A protein surface crowded with charges of both signs poses a hard problem for a binder. Each charged group is well solvated by water, and a partner that covers it must offer something in return without bringing like charges together. The site considered here, on the 5-amino-6-(5-phosphoribosylamino)uracil reductase of Conexibacter, is such a surface, with arginines and glutamates spread over helices and loops.

The target sequence is: MEFTRLFPSAGVVDTAELLGDLGLGARAHADRPYVVTNFAATVDGRIAIDGRSGGIGDDGDHDLFRRLRTQGDALLVGTGTIAQEEYSRPIRRADLRAIRERIGLEPVPPLVTVTRSGRLPLEIPLFHDPEAHVIVYTTIEMAVPDVPARVEVVRLEEGDRPLLTGALRDLRRARGIRSVLCEGGPALLSGLLHERLVDELFLTVAPLLAGGGSADPMTTGAPLTPPDALELLWALERRGSLYLRYRVR

The starting design, a helical minibinder of 71 residues, is: MDLEELAEQGKYKLLDYDPEELAAIIADPEQRRELKKHAFRAYANKYVPGVTDAELNSEDLHDRFFVFLMA

Computed backbone of the complex, before any changes:
């Protein structure tokens, strides 16, 4: 899909080339994966309008998101998000699997999630796909569910708080996962930010004003103190939307 | 609930499938039924404020939504 690049230099770019190989795994930390997150918001910073998250992202956002899924070793998604979105196996198309193979990644990424309650939405398509690989991090005793998908349950020791830091450390050290795409939701993103675990942020800015009131903010929880500083890596434009890529300093 | 509008908002997700894979799923009665259910539930959760559990589990809504989604 063609976009207008505004930064670092003006030009026309194709997302198939731009997102062909981001080299994320080469940027892995010694003790955790490189973590990238992606989300869409209105110009006034809202991720939902009238309680609905739909309609903020456009076809450019959907194309970038689909291609970004080809770039991380694993996906990281909150249990609430996989339930609400009725997740299926993340990479289905043969051309997307071929991109992953070309850059040295597993054709189908493992989907990583965390749970403090031990509850999983076992009824969704993800857990009934024998090609799916799910890794569940928890601090409680939890049985491996009896489902067609390949599910691994990893119990972290209570002394390895915080939970997300412990999960990412295990992914890097025990499983050779060098990069992770976080697909949300707001609670998981807030946790990653508070544990200082986000390396890059992809943000679609939709040409919308949601206003105040019941519109949902991009993140939840306590404020960051001090706020994280960001470095702009690129800015793309298409049909009035902006597509920003930031590095967290 | 405007099912036609809902289906139009969500059509981009059909691009996650190879066309041949999608056709095979639709051809199988059990896989088609599951696709209709999970697609409706995902789109309704994302686009419909205050959607109820009764609505999310309504086979009538699953079927009627799917007509618009595949149109």
């Amino acid at each position: 899909m063609e976009f207008t690049r505004l930064f670092p230099s003006a030009g026309v770019v194709d997302t198939a080339e731009l997102l062909g190989d981001l080299g994320l795994g080469a940027r892995a930390h010694a003790d955790r994966p490189y973590v990238v997150t992606n989300f869409a918001a209105t110009v006034d910073g809202r991720i939902a309008i009238d309680g609905r998250s739909g309609g903020i992202g456009d076809d450019g956002d959907h194309d970038l998101f689909r291609r970004l899924r080809t770039q991380g070793d694993a996906l990281l998604v909150g249990t609430g998000t996989i339930a609400q979105e009725e997740y299926s196996r993340p990479i289905r198309r043969a051309d997307l699997r071929a991109i992953r193979e070309r850059i040295g990644l597993e054709p189908v990424p493992p989907l990583v999630t965390v749970t403090r309650s031990g509850r999983l939405p076992l009824e969704i398509p993800l857990f009934h796909d024998p090609e799916a690989h799910v890794i569940v991090y928890t601090t409680i005793e939890m049985a491996v569910p009896d489902v067609p998908a390949r599910v691994e349950v990893v119990r972290l020791e209570e002394g390895d708080r915080p939970l997300l830091t412990g999960a990412l450390r295990d992914l890097r050290r025990a499983r050779g996962i060098r990069s992770v795409l976080c697909e949300g939701g707001p609670a998981l993103l807030s946790g990653l930010l508070h544990e200082r675990l986000v390396d890059e942020l992809f943000l679609t800015v939709a040409p919308l004003l949601a206003g105040g009131g019941s519109a949902d903010p991009m993140t939840t929880g306590a404020p960051l103190t001090p706020p994280d500083a960001l470095e702009l890596l690129w800015a793309l434009e298409r049909r009035g939307s902006l597509y920003l890529r930031y590095r967290v300093r | 609930m405007d099912l036609e509008e809902l289906a139009e908002q969500g059509k981009y997700k059909l691009l996650d499938y190879d066309p041949e894979e999608l056709a095979a799923i639709i051809a199988d009665p059990e896989q088609r039924r599951e696709l209709k259910k999970h697609a409706f539930r995902a789109y309704a959760n994302k686009y419909v404020p205050g959607v109820t559990d009764a609505e999310l589990n309504s086979e009538d809504l699953h079927d009627r939504f799917f007509v618009f989604l595949m149109a």

All structures and outcomes described here are computed predictions, and none comes from an assay. Each design is made by substituting binder residues in the running best, which is initially the starting design.

The first design changes Asp16 to Pro and Ala42 to Thr. Asp16, in the binder's first helix, forms a salt bridge with the target's Arg66, while Ala42, in the third helix, rests against the target's Glu85 and Glu86. The pair yields a far looser predicted binder, with no dependable bound pose. Proline removes a charge and may distort the helix, and threonine may crowd its neighbors, but their effects cannot be separated.

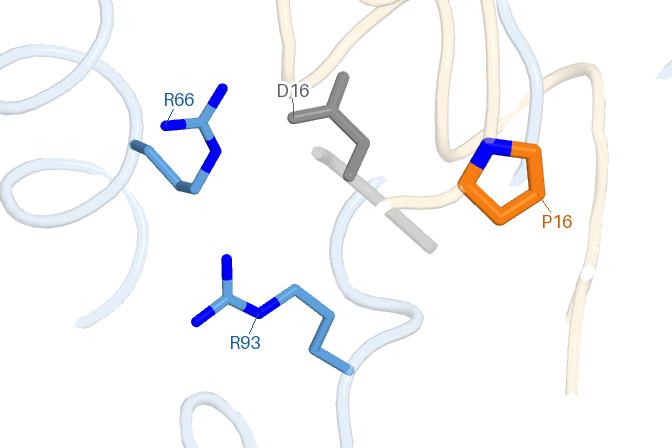
Asp16 to Pro is overlaid on the earlier pose near target Arg66 and Arg93, with the old side chain gray, the new one orange and target residues blue. In every panel, a dashed line is a polar contact in that particular model; the text counts only contacts that most of the models share.

The second design changes Glu34 to Phe, at a third-helix position with no steady target contact. Relative to the running best, this greatly weakens the predicted association, and the binder finds no well-defined placement. The contacts do not explain the loss.

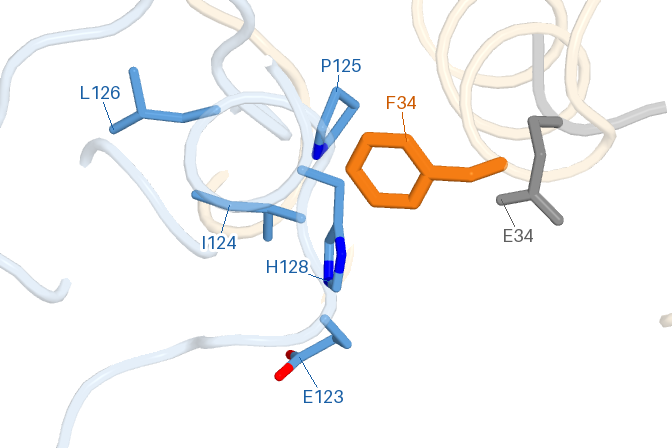
Glu34 to Phe is overlaid on the earlier pose near target Glu123, Pro125 and His128.

Val48, in the loop after the binder's third helix, only grazes the target's Arg52. With Val48 to Asp, the binder is predicted to bind far less tightly, and no clear complex emerges. A nearby arginine does not guarantee a useful salt bridge, and the loop may need the nonpolar valine to hold its shape.

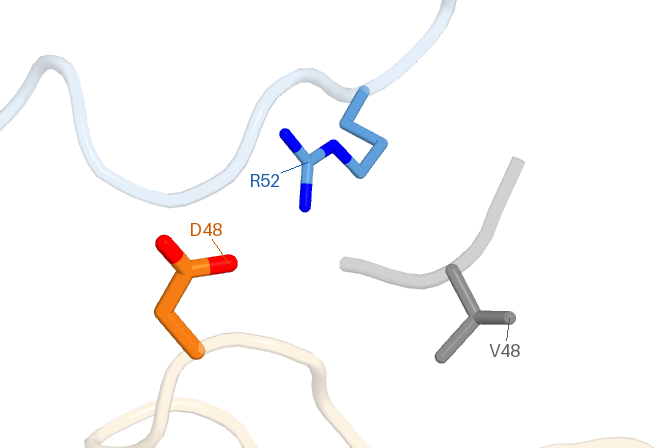
Val48 to Asp is overlaid on the earlier pose beside target Arg52.

The fourth design combines Glu34 to Phe with Ala39 to Thr, both at third-helix positions lacking steady target contacts. Together they make a better predicted binder, which becomes the running best. Phe34 lies against the target's Pro125 and His128, whose rings suit an aromatic partner. The binder's Tyr12 gains contact with target Asp59 and its Lys13 gains a hydrogen bond to target Ser88, while its Ala42 and Asn45 lose their packing against target Glu85 and Gln84, respectively. Since Phe34 alone fares poorly, Thr39 matters in this pairing. It has no steady target contact, so it may act by adjusting how the helix sits.

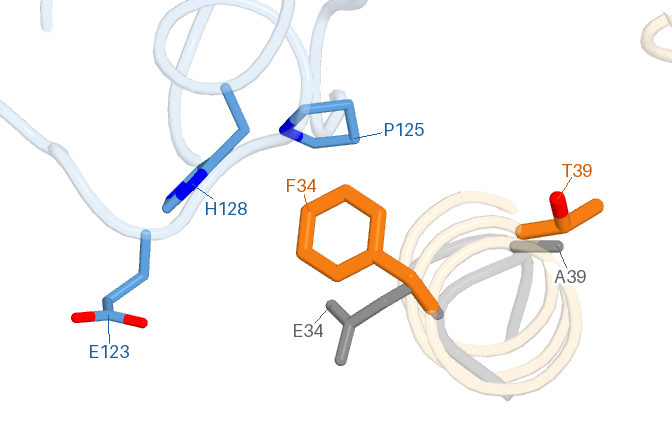
Glu34 to Phe and Ala39 to Thr are shown with target Glu123, Pro125 and His128.

Tyr12, in the binder's first helix, now leans on the target's Asp59 and His62. Tyr12 to Glu yields a predicted binder about equivalent to the running best, and is not kept. Glutamate retains the His62 contact and forms a salt bridge with target Arg66, while the binder's Pro49 loses its packing against target Asp50. The new charge pair may roughly offset the lost packing.

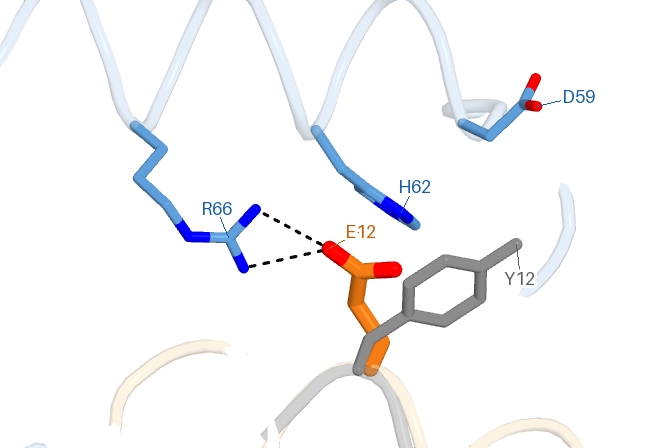
Tyr12 to Glu is shown with target Asp59, His62 and Arg66.

Phe34 to Ile replaces the ring that meets the target's Pro125 and His128. This leaves the predicted association essentially unaltered, and phenylalanine stays. Isoleucine merely brushes Pro125, which suggests that the fuller aromatic contact contributes little.

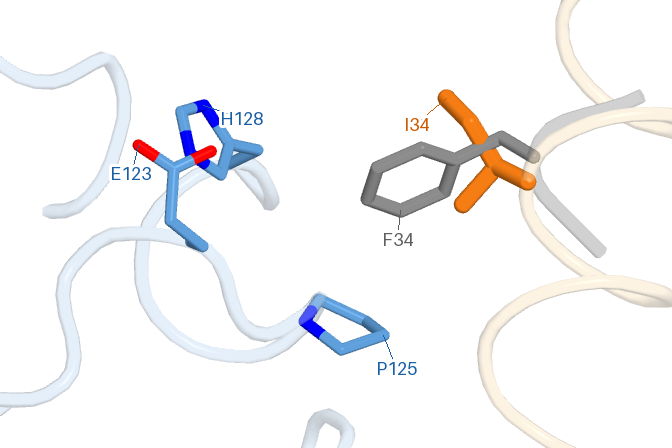
Phe34 to Ile is shown with target Glu123, Pro125 and His128.

The seventh design changes Leu15 to Tyr in the first helix and Ile25 to Thr in the second. Leu15 hydrogen-bonds through its backbone to the target's Arg93, and Ile25 lightly touches the target's Arg92. With both substitutions, the binder is expected to bind far less tightly and has no reliable pose. Neither original side chain does much at the interface, so the pair may disturb the binder's own packing.

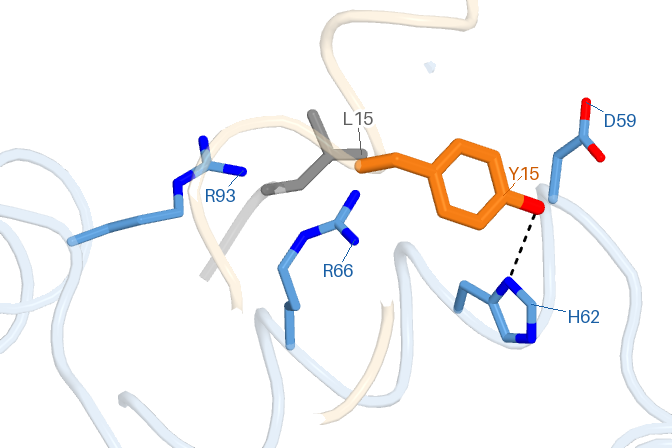
Leu15 to Tyr is shown with target Asp59, His62, Arg66 and Arg93.

Ala7 to Gly removes a methyl group from a first-helix position with no persistent target contact. Relative to the running best, it makes a better predicted binder and is carried forward. Gly7 makes no steady contact either, and glycine usually destabilizes helices, so the gain has no evident explanation.

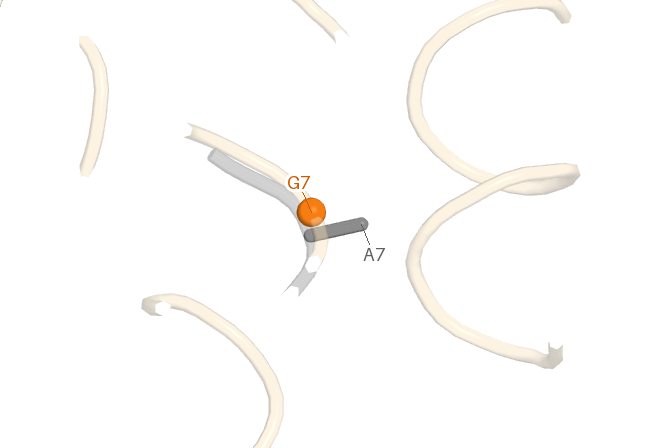
Ala7 to Gly is shown, with no target residue close enough to draw.

His38, in the binder's third helix, hydrogen-bonds to the target's Glu86 and rests against its Pro125. His38 to Asn yields a far looser predicted binder, without a settled pose. Asparagine can also donate a hydrogen bond, but it is shorter and has no ring, so it probably cannot serve both partners.

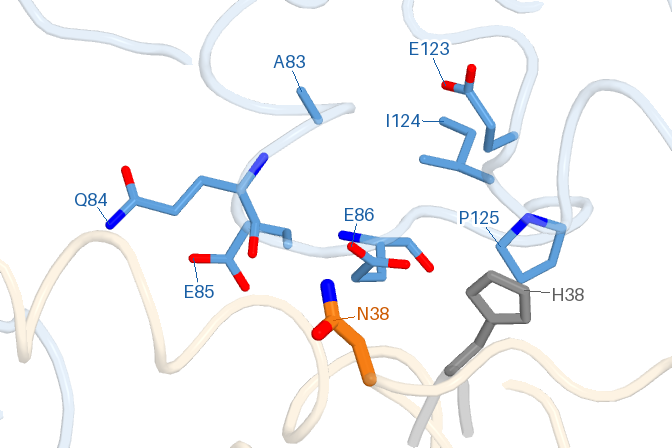
His38 to Asn is overlaid on the earlier pose near target Glu85, Glu86 and Pro125.

The tenth design pairs Tyr12 to Glu with Pro49 to Ala. Tyr12 contacts the target's Asp59 and His62, while Pro49, in a binder loop, skims the target's Asp50 and Arg52. The pair strengthens the predicted association and gives the new running best. Glu12 again touches His62 and pairs with target Arg66, and Ala49 settles against Arg52. Glu12 alone is neutral in an earlier background, which hints that freeing the loop from proline helps, but Ala49 is not tested separately.

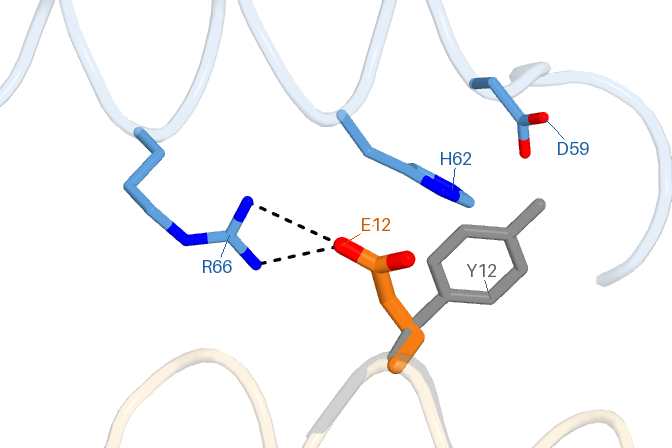
Tyr12 to Glu is shown beside target Asp59, His62 and Arg66.

Lys46 to Asp and Tyr47 to Glu place two acids at the end of the third helix. Lys46 makes backbone-to-backbone hydrogen bonds with the target's Ser53 and Gly54 and a salt bridge with its Glu85. Tyr47 hydrogen-bonds through its backbone to target Arg52, and both binder residues lie against Gly54. With these substitutions, the binder is predicted to bind far less tightly, and its placement becomes uncertain. Repulsion between Asp46 and Glu85 is one plausible cause, and loss of the tyrosine ring is another.

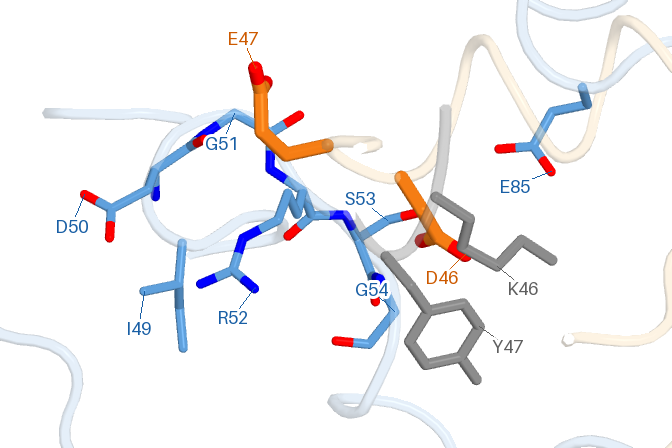
Lys46 to Asp and Tyr47 to Glu are overlaid on the earlier pose near target Arg52, Ser53, Gly54 and Glu85.

Asp16 to Gln exchanges the acid paired with the target's Arg66 for a longer, neutral amide. Relative to the running best, it makes a poorer predicted binder. Gln16 hydrogen-bonds to target Ser88 instead, which apparently does not repay the lost salt bridge in this arginine-rich region.

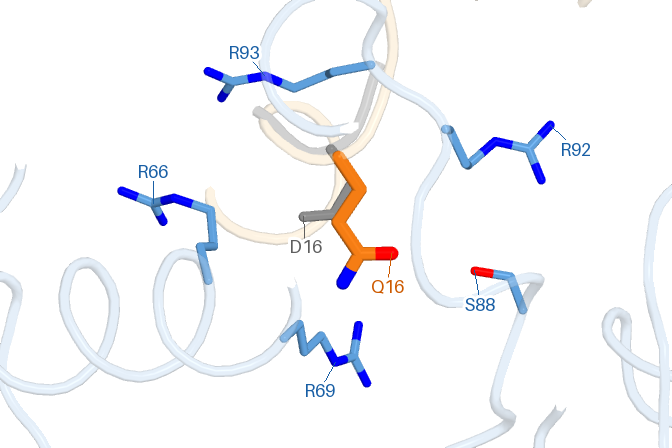
Asp16 to Gln is shown with target Arg66, Ser88, Arg92 and Arg93.

The thirteenth design changes His38 to Asn and Arg41 to Tyr. These third-helix residues both engage the target's Glu86, His38 by a hydrogen bond and Arg41 by packing and a salt bridge, and His38 also touches target Pro125. The pair yields a far looser predicted binder with no well-defined pose. Glu86 probably loses both polar partners, but Asn38 is very damaging alone, so the cost of Tyr41 is unknown.

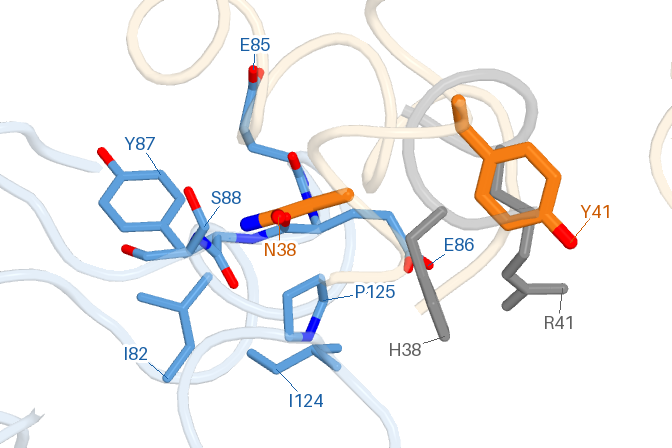
His38 to Asn and Arg41 to Tyr are overlaid on the earlier pose near target Glu85, Glu86 and Pro125.

His38 to Gln and Lys46 to Arg alter the binder residue that spans target Glu86 and Pro125 and the one that spans target Ser53, Gly54 and Glu85. Relative to the running best, they greatly weaken the predicted association, leaving no trustworthy bound arrangement. Hydrogen-bond donors and positive charge are retained, so shape and reach probably matter at one or both positions.

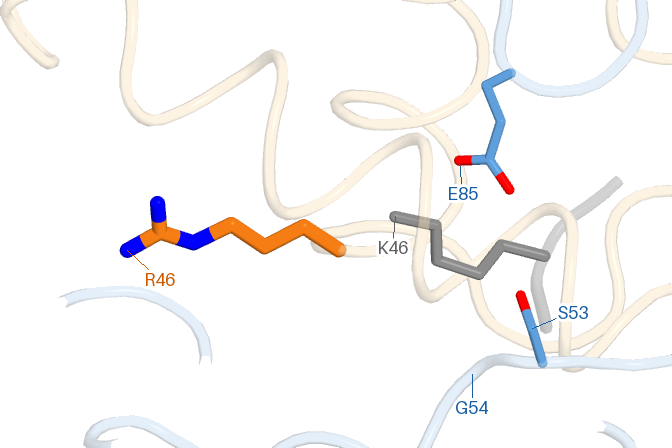
Lys46 to Arg is overlaid on the earlier pose near target Ser53, Gly54 and Glu85.

The binder's Tyr47 rests on the target's Gly54 and bonds through its backbone to the target's Arg52. With Tyr47 to Leu, the binder is expected to bind less tightly. Leucine keeps both contacts, so the difference may lie in their quality: a flat ring can cover the exposed backbone of a glycine better than a branched side chain can.

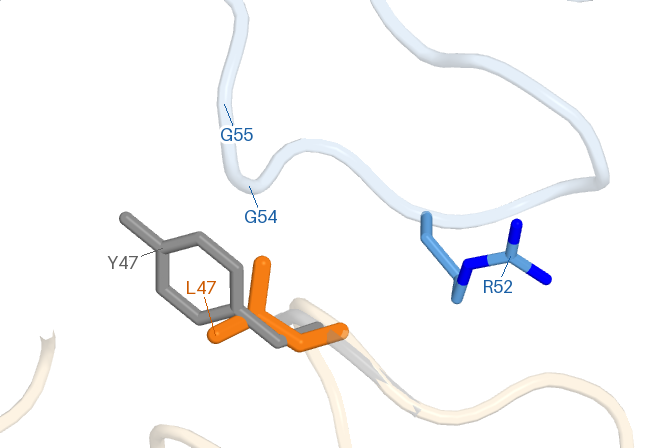
Tyr47 to Leu is shown with target Arg52, Gly54 and Gly55.

The sixteenth design changes Lys13 to His and Asp16 to Gln in the first helix, where Lys13 hydrogen-bonds to target Ser88 and Asp16 pairs with target Arg66. Together they make a poorer predicted binder. His13 has no lasting contact, while Gln16 hydrogen-bonds to target Ser88 and Arg92 and lies against the latter. Neutral contacts again seem not to replace the salt bridge. Gln16 is unfavorable alone, so the share of His13 is unclear.

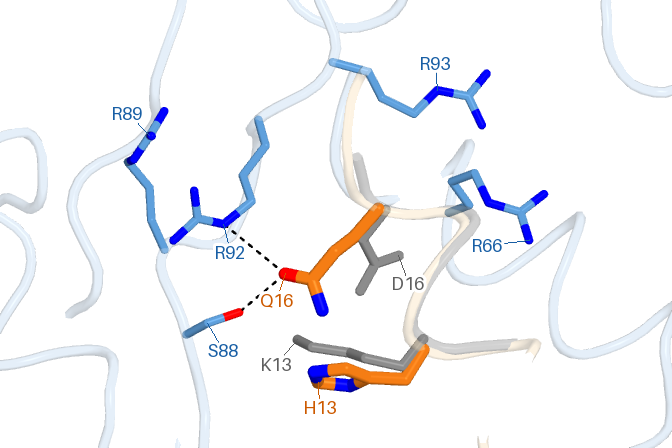
Lys13 to His and Asp16 to Gln are shown with target Arg66, Ser88 and Arg92.

Lys46 to Tyr puts an aromatic ring in place of the lysine that meets the target's Ser53, Gly54 and Glu85. It yields a far looser predicted binder. Tyr46 holds no steady contact, and the binder's Lys13 loses its hydrogen bond to target Ser88. Even the backbone bonds disappear, suggesting that the lysine side chain helps align the main chain with the target loop.

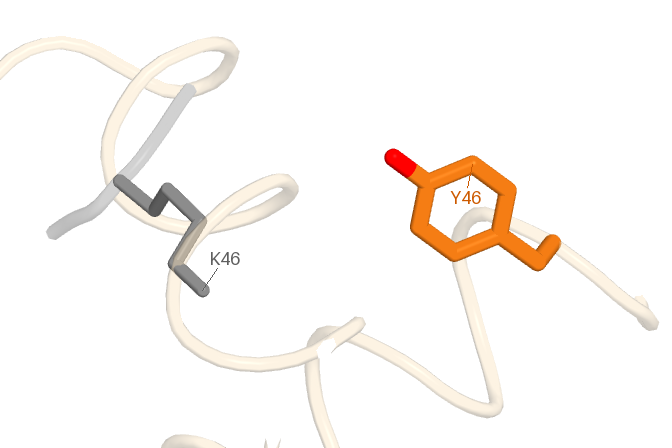
Lys46 to Tyr is shown with the old binder overlaid on the new pose and no target residue close enough to draw.

Tyr17 to Leu changes a residue in the loop between the first two helices that lies against the target's Arg92. Relative to the running best, it greatly weakens the predicted association. Leu17 still touches Arg92, but the binder's Lys46 loses its salt bridge with target Glu85. An aromatic face can attract arginine's charged group as leucine cannot, and losing it may shift the binder as a whole.

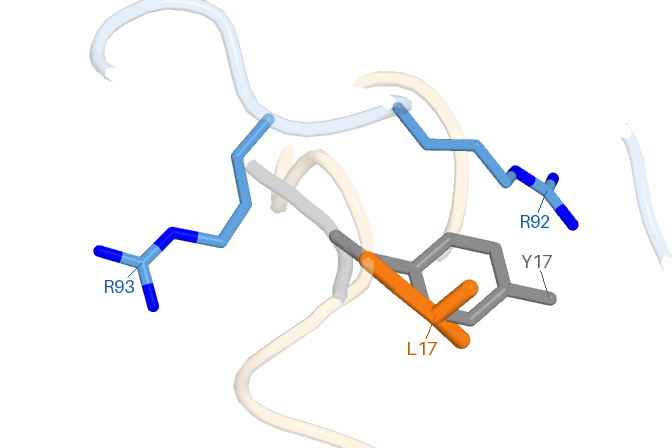
Tyr17 to Leu is shown with target Arg92 and Arg93.

The best design overall is the tenth, which carries Ala7 to Gly, Tyr12 to Glu, Glu34 to Phe, Ala39 to Thr and Pro49 to Ala. It is predicted to bind far better than the starting design, through a well-defined interface.

Its sequence is: MDLEELGEQGKEKLLDYDPEELAAIIADPEQRRFLKKHTFRAYANKYVAGVTDAELNSEDLHDRFFVFLMA

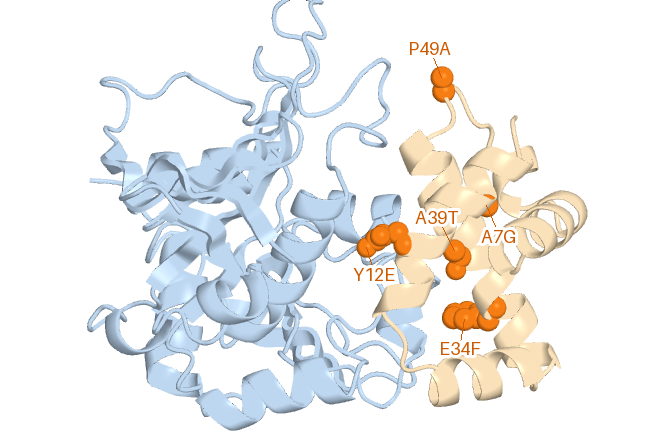
The whole final complex shows the target in pale blue and the binder in pale orange, with side chains that differ from the start as orange spheres.

The predictions favor a binder that answers the target's charges patch by patch. On the basic side, binder Glu12 and Asp16 pair with target Arg66, and binder Glu21 with target Arg89 and Arg92. On the acidic side, binder Lys46 meets target Glu85, while binder His38 and Arg41 meet target Glu86. Single substitutions give the clearest support to histidine at binder position 38, lysine at 46 and an aromatic ring at 17, followed by an acid at 16 and an aromatic ring at 47. The roles of Glu21 and Arg41 rest on modelled contacts alone.

Elsewhere in the binder, the predictions accept Phe or Ile at 34 when Thr39 is present, and favor Ala49 together with Glu12, as well as Gly7 away from the interface. They disfavor an acid at 48, Phe34 without Thr39, and the joint replacement of Leu15 and Ile25 with more polar residues. Above all, they argue against substitutions that keep only part of a key side chain's chemistry, such as an amide for a histidine or a paired acid, or leucine for a tyrosine that lies against arginine or glycine.